The starting design was a nanobody of 125 residues that sat against a deazaflavin-dependent nitroreductase family protein from Mycobacteriales, touching it with all three CDR loops and part of the framework. All structures and binding effects described here were computed, and none was measured.

Target sequence: MTDIDPDFDKSELVADTAALDDFNRNVVAEFRANGGKVGGPFEGGTLLLLHTTGAKSGQPRLSPLAYLDVDGKILIVGSYAGAPKDPAWVHNLRANPKARIEVGTDAYDVTARELPADERDATYPKIVERAPVFAEYQAKTTRAIPLFELVRA

Starting binder sequence: QVQLQESGGGLVQAGGSLRLSCTTSGFTSDNYFISWFRQAPGEEREFVGEIVRGGSSERYADSVKGRFTISRDNAKNTFYLQMNSLKTEDTAVYYCARDPPVFRDGPLLLRADPWGQGTQVTVSS

This is the structural model for those sequences.
């Protein structure tokens, strides 16, 4: 393969398209068929399916997300690959922190706790140690990337 | 090993049409886009459009929306970029690439990789 510098930043493209919905649908189907395992860019990673209530619509929403286990806490990261705005699920959880997750073959209710700024700042370096790509995501944006702990209800 | 190869470029008059091909091999997962990019001399590489490899949903940059269409032939492992109503500003080298979604938050760096070698499209006035 030719060594071209192809680091295009798609984070400013409108993410709200049928292609992204279709992609998510395929990931969800694979997740459920394979006990929470999904291939391709997610291979070797840890995914959950997050069920939220749409902040504006009130409709059920489903988001496949990477998560990390940091100090026994399940954390999800609103990095949106370094985009200048938060992903929709961040807005949904802020409006309604009651959610449900699927992880592995388990499914249960959670309450999402957004980490306050001091805890977020203390925690983000631990996330970077586990997954250095999150440092790159933070460097692409001036917003403080939000962290949420998912606490089993 | 994932490989992509573009073909079908050439010289075409403004207002004309051209169809590019992206022949793929070695994919083991449908969890990627096949994305088209272009680069004119002296310019940064520009997103053109994409299709979910495991589906049929498509997305296009505003500059080409309504004029360009992506399609596929699964039997040939080939994706097409149909370019209609071509303009001189469409002149560029066109690339296809395996591209992960930007909204996925994960531990891996999510960049388009690999890329094809490119095919030249020249639109004359």

Numbering runs sequentially along each chain and follows no antibody scheme. CDR1 lay against the target loop from Gly39 to Phe42, while CDR2 covered target Leu13, Ala19 and Phe23. CDR3 also reached Phe23 and formed salt bridges with target Lys10 and Glu136. Each variant was made from the best design so far, called the incumbent.

Asn31→Gly removed a CDR1 side chain that rested on target Phe23 and Phe42 and hydrogen-bonded to Glu30 and the Gly39 backbone. The variant was predicted to engage the target far less strongly than the incumbent did, and no reliable pose emerged. Glycine cannot supply those side-chain bonds and probably also loosened the loop.

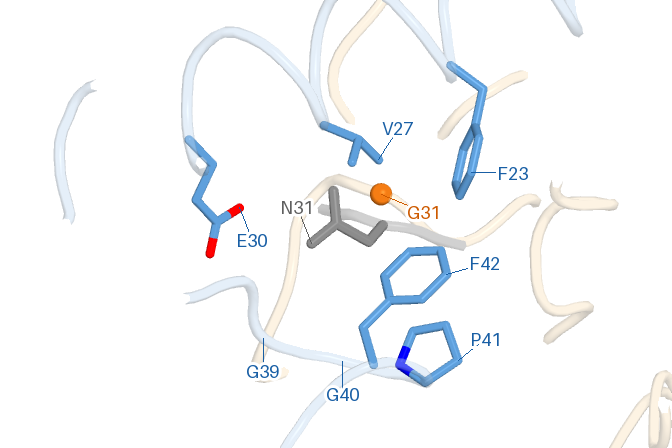
Asn31→Gly laid onto the earlier pose, with the old side chain in gray, the new residue in orange and target residues including Glu30, Gly39 and Phe42 in blue. Here and below, any dashes link polar atoms that lie close in one sampled model; only those that persist from model to model count as bonds in the text.

Leu110→Val shortened a CDR3 residue that only grazed target Tyr137. In the prediction, this made for an essentially unchanged binder, and leucine stayed. Valine touched target Ile4, and binder Phe103 and Arg104 picked up contacts, so additional contacts alone did not guarantee a gain.

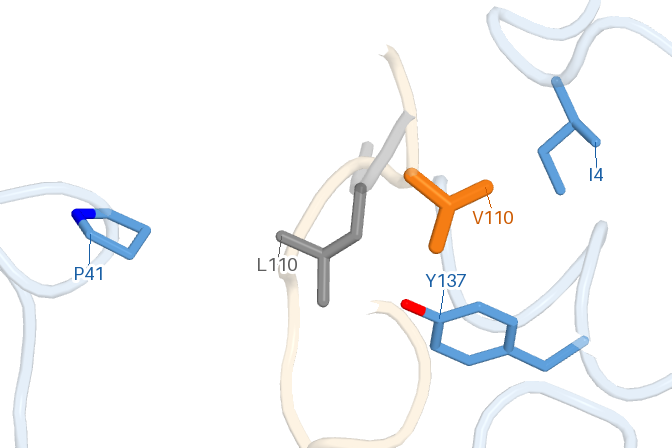
Leu110→Val with target Ile4, Pro41 and Tyr137.

Phe33→Lys/Asp105→Ile replaced a CDR1 ring lying on target Ala19 and a CDR3 carboxylate bonded to the backbone of target Ser79. The result was modelled as a far looser binder than the incumbent, with no dependable pose. Either a charge on a nonpolar patch or the loss of a hydrogen bond could have been responsible.

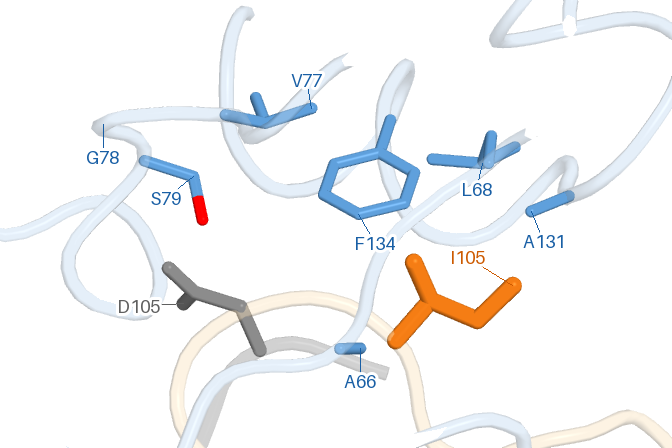
Asp105→Ile with target Val77, Gly78, Ser79 and Phe134.

Ser29→Tyr put a large ring where a small CDR1 hydroxyl had bonded to the backbone of target Gly40. The computed verdict was impairment. The variant could not be placed with confidence, but tyrosine was plausibly too bulky to sit as close to that loop.

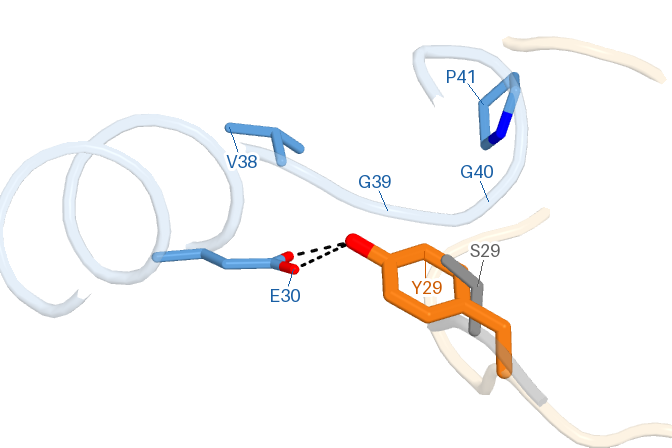
Ser29→Tyr with target Glu30 and the loop from Val38 to Pro41.

Asp105→Gly/Arg111→Pro changed two CDR3 residues, one bonded to the target Ser79 backbone and the other paired with target Glu136. This variant was a far worse predicted binder than the incumbent and had no convincing pose. Two polar anchors went at once, and both replacements may also have reshaped the loop.

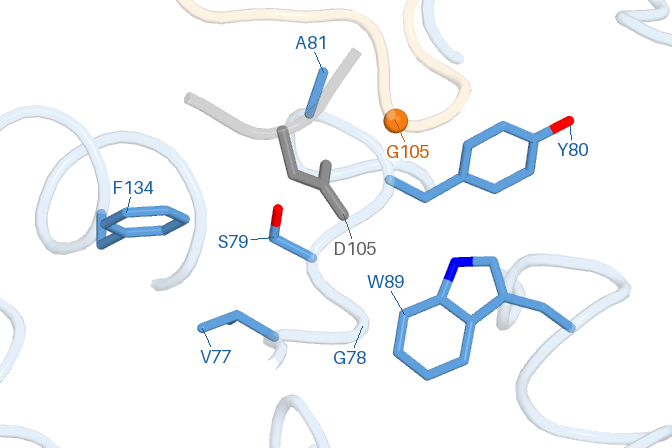
Asp105→Gly laid onto the earlier pose, with target Ser79, Tyr80 and Trp89.

Arg104→Ile exchanged a long, charged CDR3 side chain, which just brushed target Tyr137, for a branched nonpolar one. Binding was expected to be better, and the variant became the incumbent. Isoleucine held no consistent contact in this model, although binder Gly106 gained a backbone hydrogen bond to target Tyr137. Its own contacts therefore did not explain the gain.

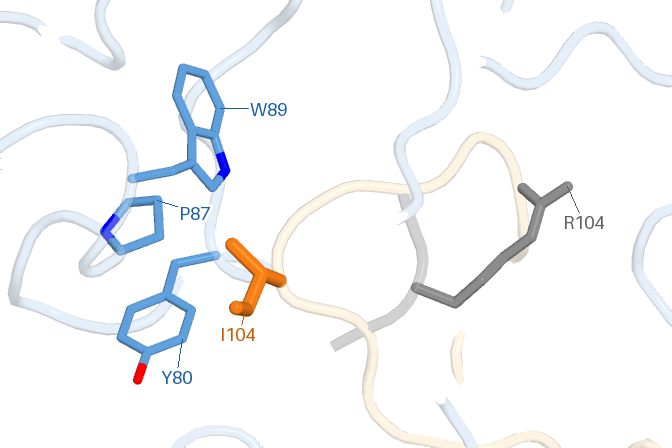
Arg104→Ile with the old binder laid onto the new pose, near target Tyr80, Pro87 and Trp89.

Leu108→Phe enlarged a CDR3 residue that leaned on target Phe42 and bonded through its backbone to Tyr137. The variant was predicted to engage the target more strongly than the incumbent did, and it was carried forward. Phenylalanine kept both contacts and added target Ala66, suggesting that it filled a nonpolar space more fully.

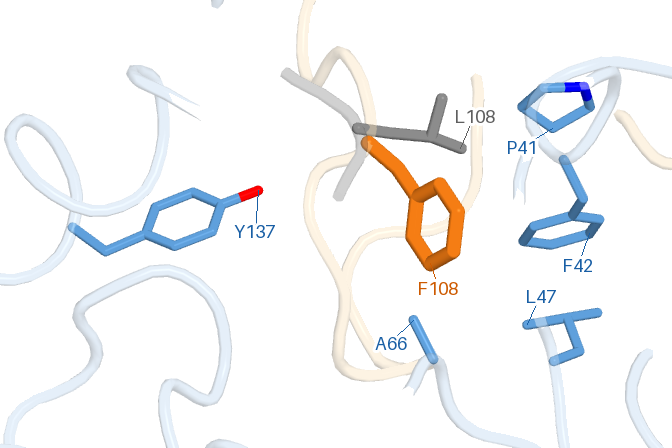
Leu108→Phe with target Phe42, Ala66 and Tyr137.

Tyr32→Met replaced the CDR1 ring that lay over target Gly40 and Pro41. This made for a far worse binder in the calculation, with no trustworthy pose. Aromatic rings stack well on proline, and flexible methionine probably could not offer the same flat surface.

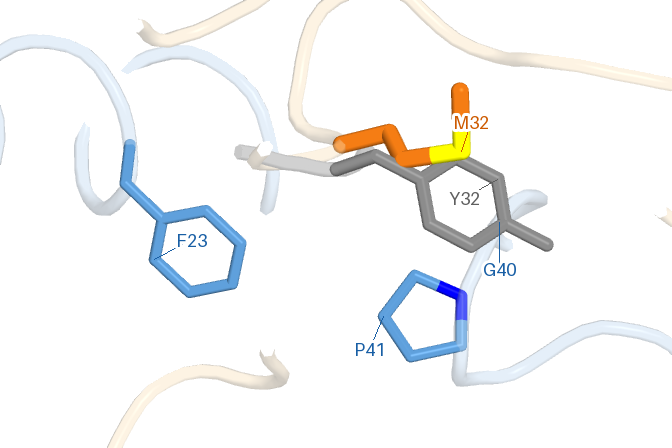
Tyr32→Met with target Phe23, Gly40 and Pro41.

Glu50→Tyr/Leu109→Pro altered a CDR2 residue salt-bridged to target Lys10 and a CDR3 residue with no lasting target contact. The resulting binder was modelled as tighter than the incumbent and replaced it. Tyr50 lay against target Leu13 and Ala19 and hydrogen-bonded to Asp16, while Pro109 still had no regular partner. Tyrosine seemed to suit this nonpolar patch with its polar edge, but proline may have helped by stiffening CDR3, and neither was tested alone.

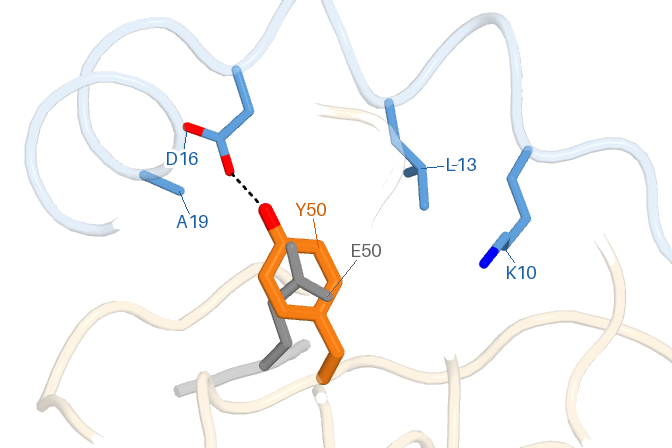
Glu50→Tyr with target Lys10, Leu13, Asp16 and Ala19.

Asp99→Leu/Pro107→Glu changed the CDR3 salt-bridge partner of target Lys10 and a proline seated on target Ala131 and Phe134. The predicted verdict was severe impairment, and no pose was reliable. A likely reading is that charge was removed where it had a partner and added where the surface was nonpolar.

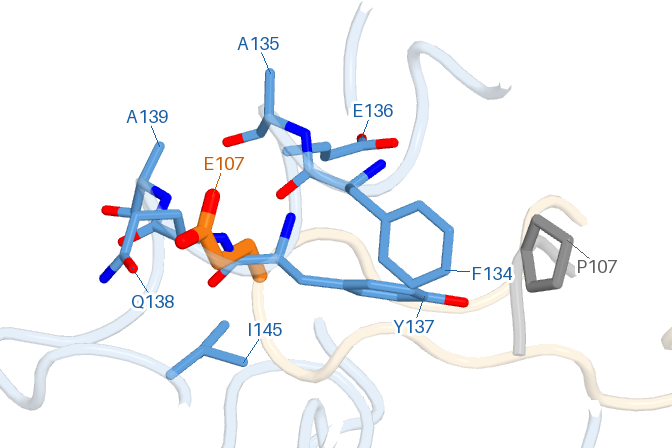
Pro107→Glu laid onto the earlier pose, with target Phe134, Glu136 and Tyr137.

Asp99→Thr changed only the partner of target Lys10, this time to a small, neutral, polar residue. The variant was a far worse computed binder than the incumbent. Threonine made no persistent contact, and the backbone of binder Pro100 lost its hydrogen bond to the same lysine. Together with the leucine result, this pointed to a need for negative charge here.

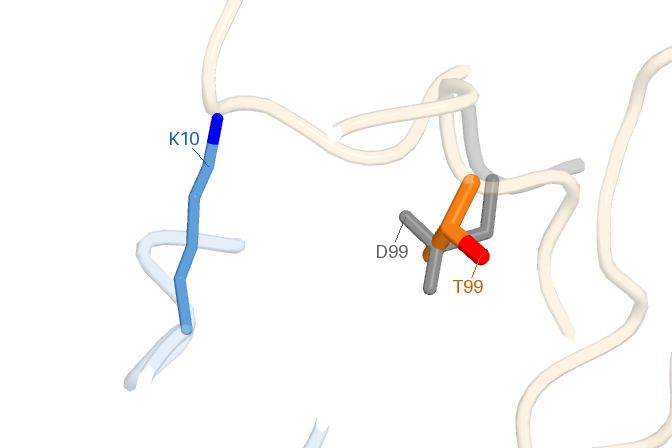
Asp99→Thr with target Lys10.

Ile104→Arg restored the original CDR3 residue at a position where isoleucine by now nestled among target Phe23, Val27, Phe42, Pro64 and Leu65. Binding was expected to be far poorer. Arginine merely skimmed target Asn24 and Pro64, and binder Phe108 lost touch with Ala66. This hydrophobic pocket probably could not accommodate a charge, which would also fit the earlier gain from isoleucine.

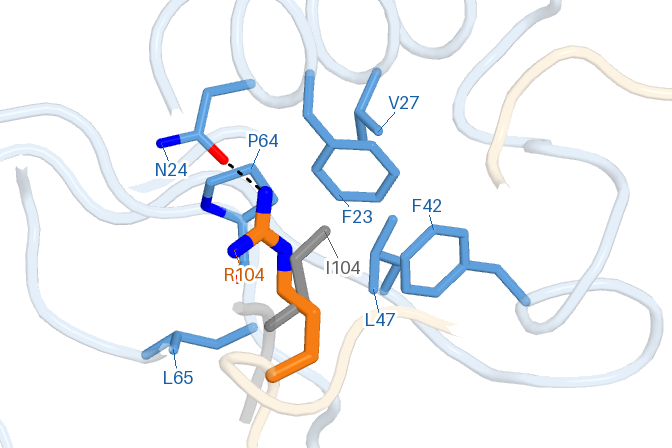
Ile104→Arg with target Phe23, Asn24, Val27, Phe42, Pro64 and Leu65.

Pro107→Leu placed a larger nonpolar side chain at the CDR3 position touching target Ala131 and Phe134. The variant was predicted to engage the target far less strongly than the incumbent did. Leucine kept both contacts and added Ala66, but binder Ile104 lost target Val27 and Leu65. Since the glutamate variant had also fared badly, proline may have mattered for holding the loop in shape.

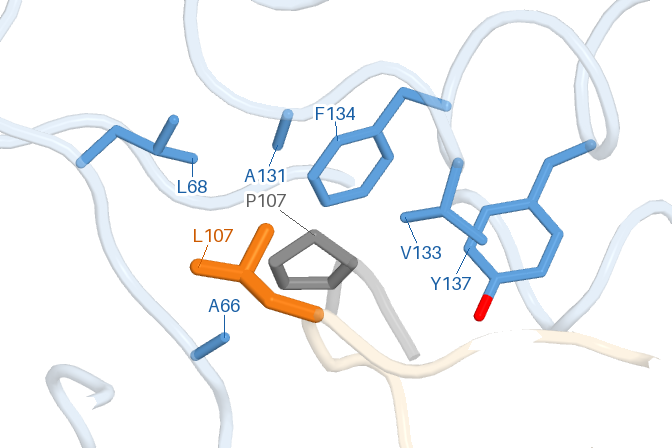
Pro107→Leu with target Ala66, Ala131 and Phe134.

Tyr32→Lys/Arg111→Lys replaced the ring over target Gly40 and Pro41, along with an arginine then bridging target Asp7 and Glu136. The pair made for a far worse predicted binder that lacked a credible pose. Position 111 kept its charge, so the methionine result made the missing ring the likelier cause, though the two effects were not separated.

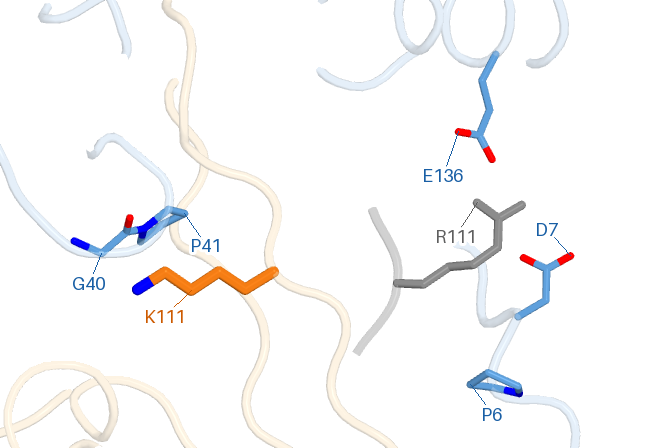
Arg111→Lys laid onto the earlier pose, with target Asp7 and Glu136.

Gly106→Pro/Arg111→Ser changed the CDR3 glycine whose backbone bonded to target Tyr137, together with the same bridging arginine. The result was modelled as a far looser binder than the incumbent. Pro106 kept the bond, but Ser111 made only glancing contact with target Asp3 and Lys10, and binder Asp105, Pro107 and Phe108 each lost a contact. Both the missing salt bridges and a strained turn could have contributed.

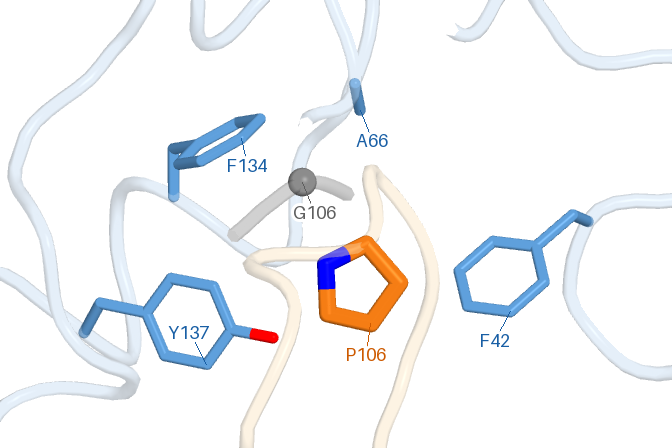
Gly106→Pro with target Phe42, Ala66, Phe134 and Tyr137.

Tyr32→Phe/Phe103→Ile took the hydroxyl from the ring over target Gly40 and Pro41 and reshaped a CDR3 residue lying against target Val14, Ala19, Leu20 and Phe23. The computed verdict was improvement, and both mutations were kept. Phe32 stayed on Pro41, and Ile103 retained its predecessor's partners while adding Leu13, although CDR1 lost hydrogen bonds to target Gly39 and Gly40. A ring apparently sufficed at position 32, and isoleucine may have fitted the helical surface better, but the gain belonged to the pair.

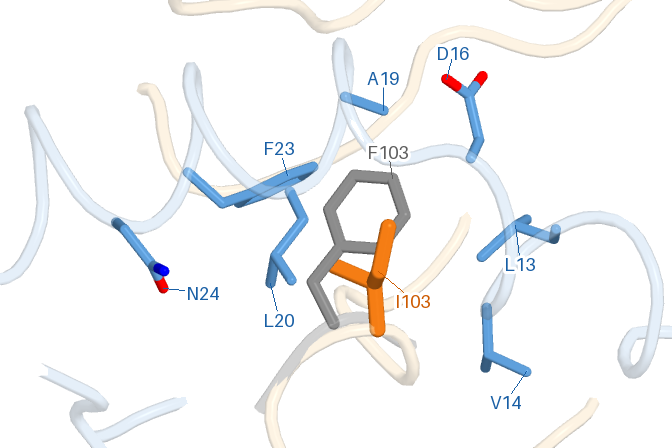
Phe103→Ile with target Leu13, Val14, Ala19, Leu20 and Phe23.

That variant was the best overall and was predicted to bind far better than the start, with a confidently modelled interface. It carried Tyr32→Phe/Glu50→Tyr/Phe103→Ile/Arg104→Ile/Leu108→Phe/Leu109→Pro.

Final binder sequence: QVQLQESGGGLVQAGGSLRLSCTTSGFTSDNFFISWFRQAPGEEREFVGYIVRGGSSERYADSVKGRFTISRDNAKNTFYLQMNSLKTEDTAVYYCARDPPVIIDGPFPLRADPWGQGTQVTVSS

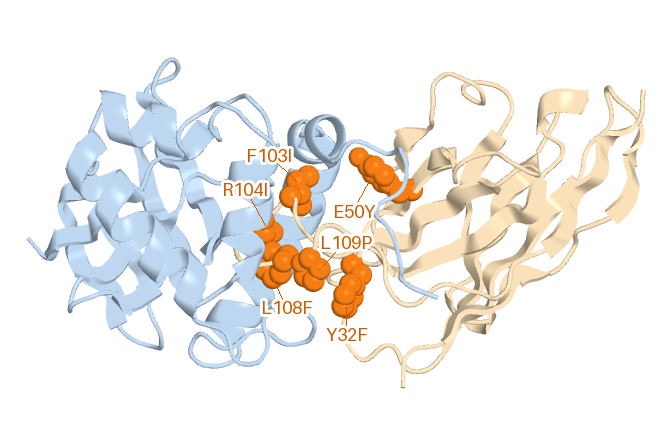
The whole final complex, with the target in pale blue, the binder in pale orange and the side chains that differ from the start as orange spheres.

The predictions favored a binder that covered the target's nonpolar surface around Phe23, Pro41 and Phe42, using isoleucine at binder position 104, phenylalanine at 108 and an aromatic ring at 32. Binder Tyr50 and Ile103 extended that cover over target Leu13 and Ala19, although they, like Pro109, were tested only in pairs. Around this core the models favored polar anchors, namely binder Asn31 for target Glu30 and binder Asp99 for target Lys10. With less direct support, they also favored binder Asp105 near target Ser79 and binder Arg111 beside target Glu136. They disfavored stripping those anchors, placing arginine at 104, adding a bulky ring at 29, losing the ring at 32, or replacing Pro107, even with a residue that touched more of the target.